Scientist: The target is a bacterial DUF4387 domain-containing protein, with this sequence: MTTIGDIATFVTSKNAGPFLIAIDIVFPDRQSYRRFIDTAALDRQTVARLYGIPLDDVIAIIPFDPAHAVKVTLRRPIASGTPGDTDVYGAQQHVPIMQHRIAW

The starting minibinder is: MEFSAEEEEELLKLAKDFSKDRVLDLFEEWFSISYFSSSHGGSSSTGKKILDYKKKKLSEIFDEYEEDASSKEELKEIILEFFFFFLFI

All structures and binding changes here are computed predictions, not measurements.

The first mutant is I89Y, in the binder's tail. The isoleucine rests against target K71, and its backbone hydrogen-bonds to target K14. Is this a predicted upgrade?

Colleague: No, more of a sidegrade, so I89 stays. The tyrosine lies against target K14 and A16 instead, apparently an even trade.

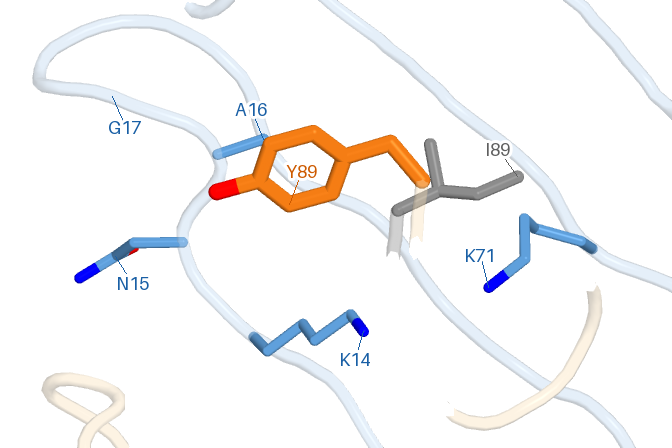
I89Y near target K14, A16 and K71, with the old side chain gray, the new one orange and target residues blue. Here and below, any dashes link polar atoms that lie close in one sampled model; the text goes by what most predictions agree on, which may be fewer bonds.

Scientist: Next are K49Y and F86L. Binder K49 grazes target F10, while F86 sits against target V26, A67 and A69. Is the modelled binding an improvement or a regression?

Colleague: A large regression, with no reliable placement of the binder. Leucine may underfill that hydrophobic patch, but either change could be responsible.

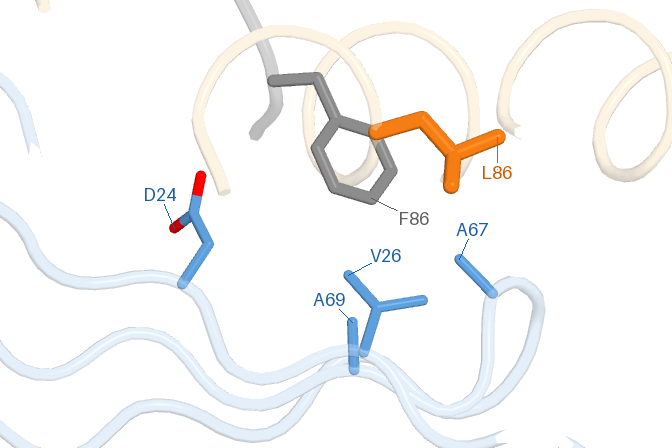
F86L overlaid on the earlier design's pose, with target D24, V26, A67 and A69.

Scientist: S34D and S38N replace serines in the binder's second helix that make no consistent target contact. Is predicted binding up, down or flat?

Colleague: Up, and this becomes the current lead. D34 forms a salt bridge with target K14. N38 leans on that lysine and hydrogen-bonds to target N15, backbone to backbone. Together they probably add an anchor, though their shares are unknown.

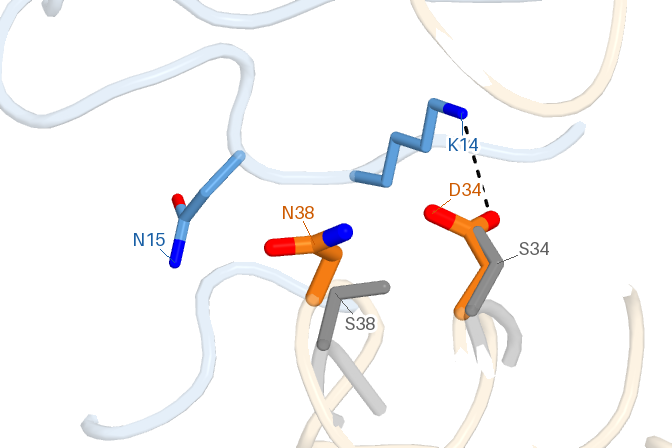
S34D and S38N beside target K14 and N15.

Scientist: Binder F85, in the fourth helix, touches target F64, A69, V70 and K71, with a backbone hydrogen bond to K71. Is F85Y a predicted upgrade?

Colleague: No, a downgrade. The tyrosine adds a hydrogen bond to the backbone of target I62 but loses V70, and binder F86 loses target V26. Accommodating the hydroxyl seems to disturb the hydrophobic fit.

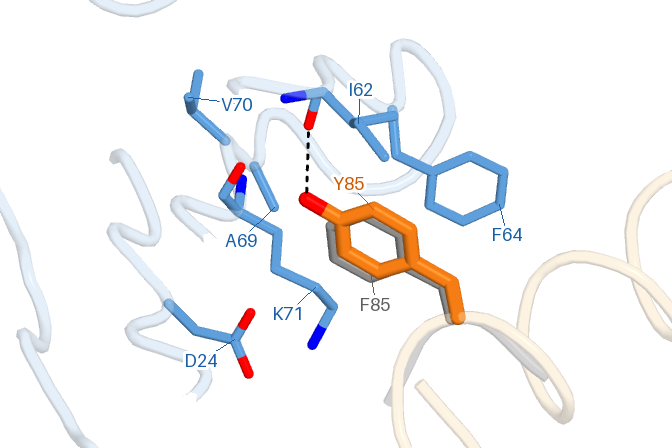
F85Y among target I62, F64, A69, V70 and K71.

Scientist: Now I50L with I89Y. In the current lead, I50 in the third helix contacts target F10 and T12, and the I89 backbone bonds to target K71. A predicted improvement or regression?

Colleague: Neither; it performs on par. L50 keeps the same partners, as suits a similar hydrophobic side chain. Binder Y89 rests on target K71 and makes a backbone hydrogen bond to K14. Neither change is kept.

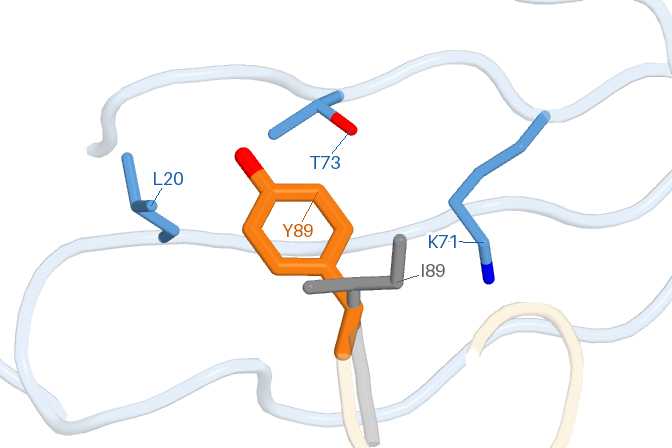
I89Y with target L20, K71 and T73.

Scientist: Binder I61 sits against target P66. Does I61L send modelled binding up, down or flat?

Colleague: Flat, so I61 stays. Leucine reaches the same proline, suggesting that this nonpolar contact tolerates different branching.

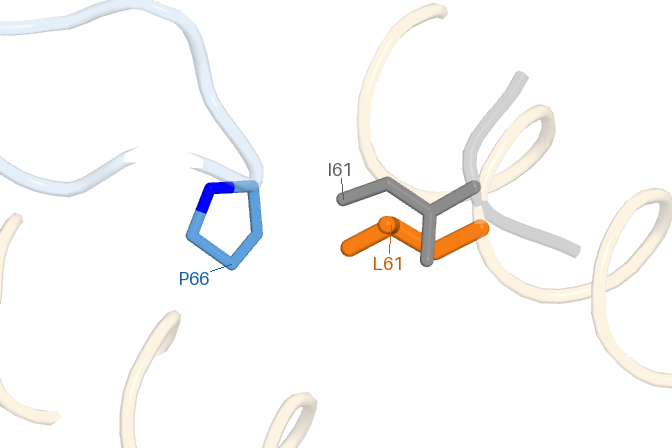
I61L next to target P66.

Scientist: Take N38E with F82L. Binder N38 engages target K14 and N15, and F82 lies against target F64 and A67. Is the pair a predicted upgrade?

Colleague: No, a large downgrade, and the model cannot settle on a bound arrangement. Disturbing the N38 anchor or losing the ring at 82 could each explain it.

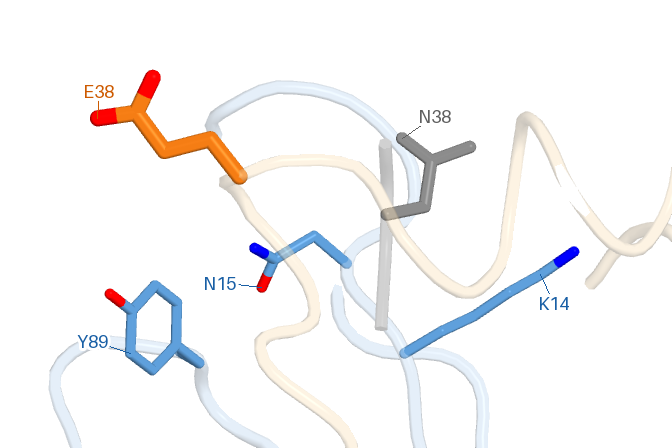
N38E overlaid on the earlier design's pose, with target K14, N15 and Y89.

Scientist: What about K49R with E81K? Binder K49 only brushes target F10, and E81 rests against target F64. Improvement or regression in the prediction?

Colleague: Neither, and both are set aside. R49 makes fuller contact with target F10, and K81 still touches F64. That contact survives a charge reversal, so it probably relies on the side chain's carbon stem.

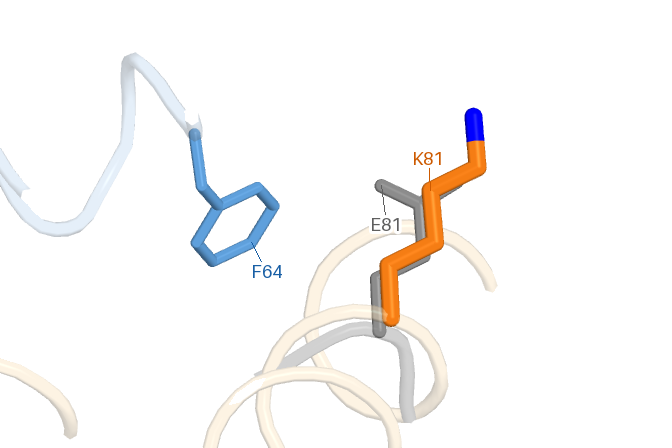
E81K beside target F64.

Scientist: E81I alone puts a hydrophobic side chain where the glutamate meets target F64. Is computed binding up, down or flat?

Colleague: Flat, so E81 remains. Isoleucine keeps the contact, and binder Y53 gains a hydrogen bond to the backbone of target P28. Position 81 appears fairly indifferent to polarity.

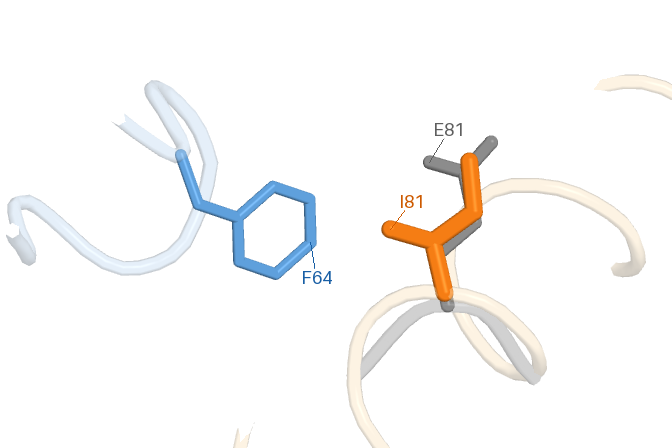
E81I beside target F64.

Scientist: K49I replaces the binder lysine that skims target F10. Is that a predicted upgrade?

Colleague: No, a sidegrade, and it is not kept. Isoleucine finds no lasting target contact, perhaps because it is too short, and the lysine evidently had little to lose.

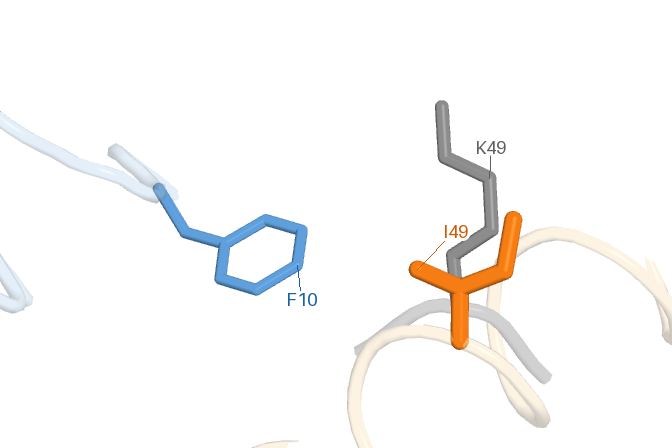
K49I near target F10.

Scientist: Next come H40P and K57R. Binder H40, in a loop, touches the target's Y89. K57 hydrogen-bonds to target H68 and the backbone of F27. Does the model see an improvement or a regression?

Colleague: An improvement, making this the current lead. P40 lightly touches target N15, D87 and A91, while R57 lies against A67 and H68. Binder Y53 gains a hydrogen bond to the target P28 backbone, and I89 meets target A16. Proline may stiffen the loop and arginine offers a broader surface, but their effects cannot be separated.

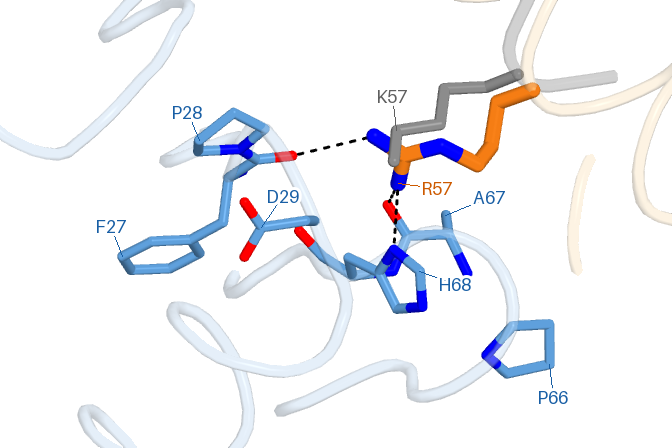
K57R with target F27, P66, A67 and H68.

Scientist: Now D34W with I89Y. Binder D34 has its salt bridge to target K14, and I89 touches target A16. Up, down or flat in predicted binding?

Colleague: Down. Tryptophan rests against K14 but cannot pair with its charge, and binder N38 loses its hold on target K14 and N15. Binder Y89 keeps A16 and adds a backbone bond to target K71. Since I89Y was neutral earlier, D34W is the likelier cause.

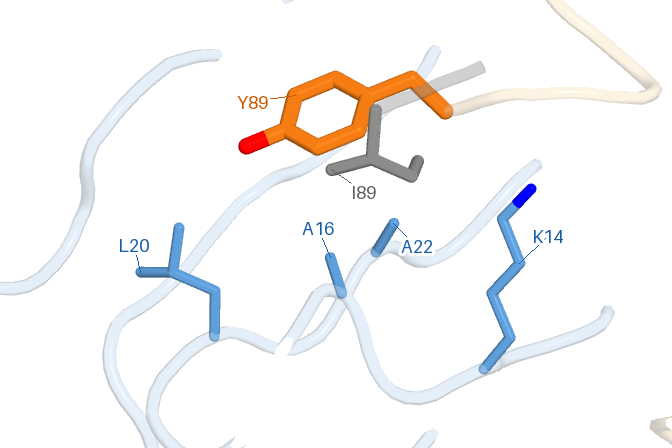
I89Y with target K14, A16, L20 and A22.

Scientist: Binder K49 still makes only glancing contact with target F10. Is K49F a predicted upgrade?

Colleague: Yes, an upgrade, and it becomes the current lead. F49 settles against F10, although binder Y53 loses its bond to target P28. A broad aromatic face probably suits F10 better than lysine, arginine or isoleucine does. The earlier tyrosine came with F86L, so it was no clean test.

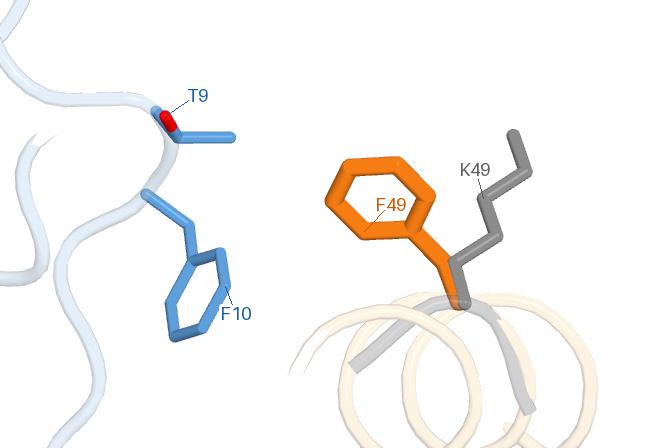
K49F beside target T9 and F10.

Scientist: Consider E81D with F82Y. Both binder residues touch target F64, and F82 also reaches A67. A modelled improvement or regression?

Colleague: Neither, so the current lead stands. D81 and Y82 keep the same partners, suggesting room for a shorter acid and an added hydroxyl.

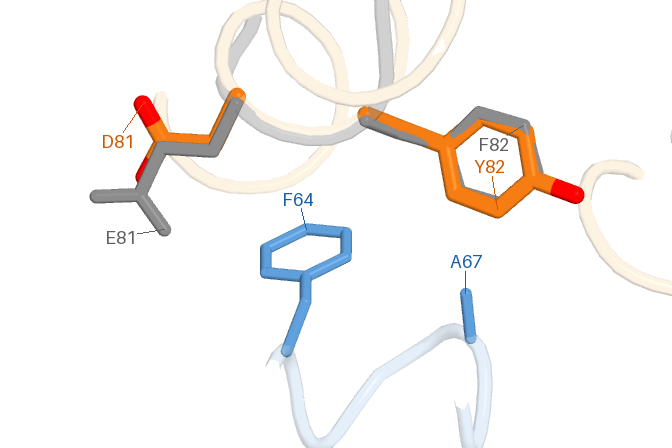
E81D and F82Y with target F64 and A67.

Scientist: Then N38D with Y53R. Binder N38 contacts target K14 and N15. Y53 lies against target T9, F10 and V26, and hydrogen-bonds to T9 and the F27 backbone. Is predicted binding up, down or flat?

Colleague: Sharply down. D38 gains a salt bridge to K14 but loses N15, and R53 retains only F10. Binder F49 also loses target F10, and F86 loses a backbone bond to target K14. Arginine probably cannot reproduce tyrosine's ring and hydroxyl, though N38D may contribute.

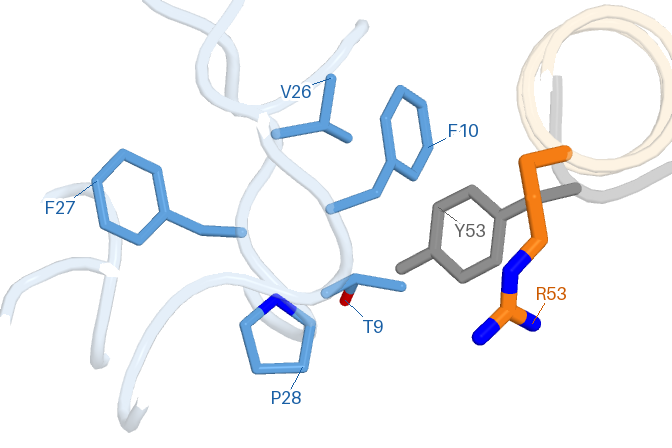
Y53R with target T9, F10, V26 and F27.

Scientist: Next is E81I with F85L. Binder E81 touches target F64, while F85 spans target F64, A69, V70 and K71. A predicted upgrade?

Colleague: No, a severe downgrade, with no dependable binding geometry. E81I alone was neutral on an earlier lead, which points to F85L. Leucine probably cannot cover the surface that the ring does.

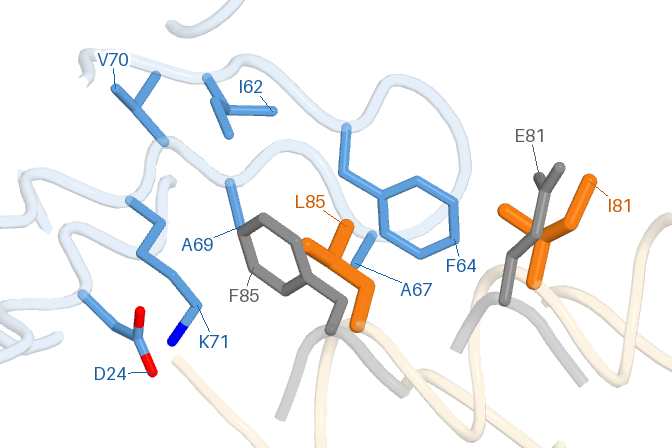
E81I and F85L overlaid on the earlier design's pose, with target F64, A69, V70 and K71.

Scientist: How about F82Y with I89S? Binder F82 rests against target F64 and A67, and I89 against target A16. Improvement or regression, as computed?

Colleague: An improvement, and both enter the current lead. Y82 keeps the same partners, while S89 makes backbone hydrogen bonds to target K14 and K71. A small side chain may let the tail sit closer. F82Y was neutral alongside E81D, which hints at serine's role without isolating it.

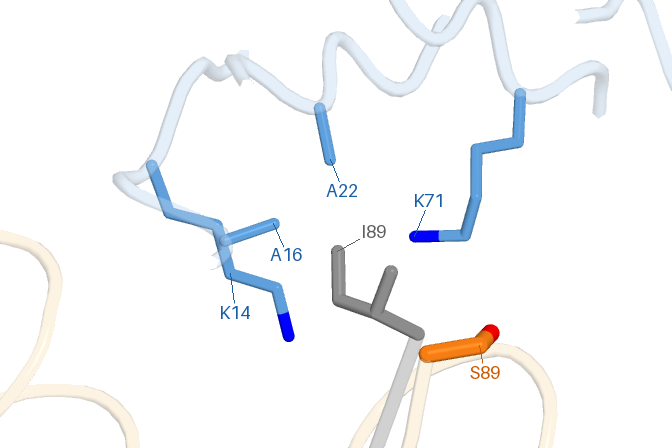
I89S with target K14, A16, A22 and K71.

Scientist: Now Y53H with I61V. Binder Y53 engages target T9, F10, V26 and the F27 backbone, and I61 touches target P66. Is modelled binding up, down or flat?

Colleague: Far down. H53 keeps only F10, while V61 touches P66 and A67. Binder N38 loses target K14 and N15, and P40 loses the target's Y89. New contacts, including a salt bridge from binder K54 to target D24 and a bond from binder R57 to the target F27 backbone, do not compensate. Histidine's shorter reach is a plausible cause, though I61V was not tested alone.

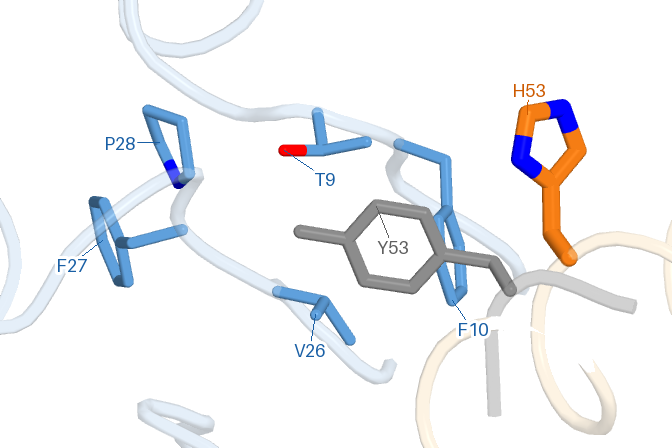
Y53H with target T9, F10, V26 and F27.

Scientist: Which design comes out best overall?

Colleague: The one carrying S34D, S38N, H40P, K49F, K57R, F82Y and I89S. It has a confidently modelled interface and is predicted to bind far better than the start: MEFSAEEEEELLKLAKDFSKDRVLDLFEEWFSIDYFSNSPGGSSSTGKFILDYKKKRLSEIFDEYEEDASSKEELKEIILEYFFFFLFS

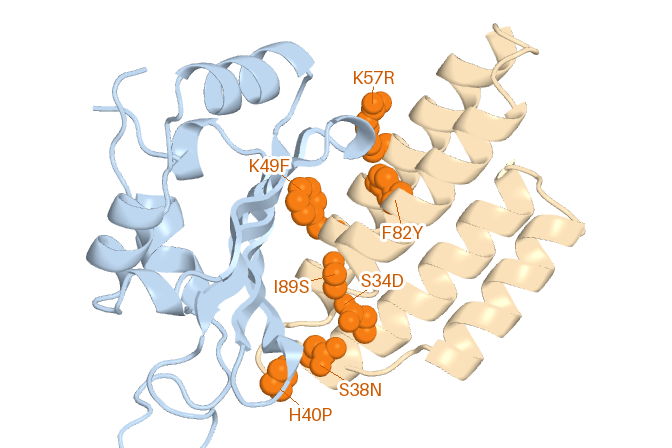
The final complex, with the target pale blue, the binder pale orange and side chains that differ from the start as orange spheres.

Scientist: So what does this target want from a binder?

Colleague: The predictions favor an aromatic core. Binder F85 and F86 cover the target strands around V26 and A69 to K71, with phenylalanine or tyrosine at 82 against F64 and A67. Target F10 suits phenylalanine at binder position 49, isoleucine or leucine at 50, and tyrosine at 53, which also hydrogen-bonds to target T9 and the F27 backbone.

Around that core, they favor binder D34 and N38 at target K14 and N15, P40 in the loop together with R57 near target P66, and serine at 89, where the backbone bonds to target K14 and K71. Binder position 61 accepts isoleucine or leucine, and 81 tolerates varied chemistry.

They disfavor a hydroxyl or leucine at binder position 85. Mutants with leucine at 82 or 86, or without Y53, N38 or D34, also fare worse in the predictions, so those residues are best preserved, although each was replaced only alongside another change.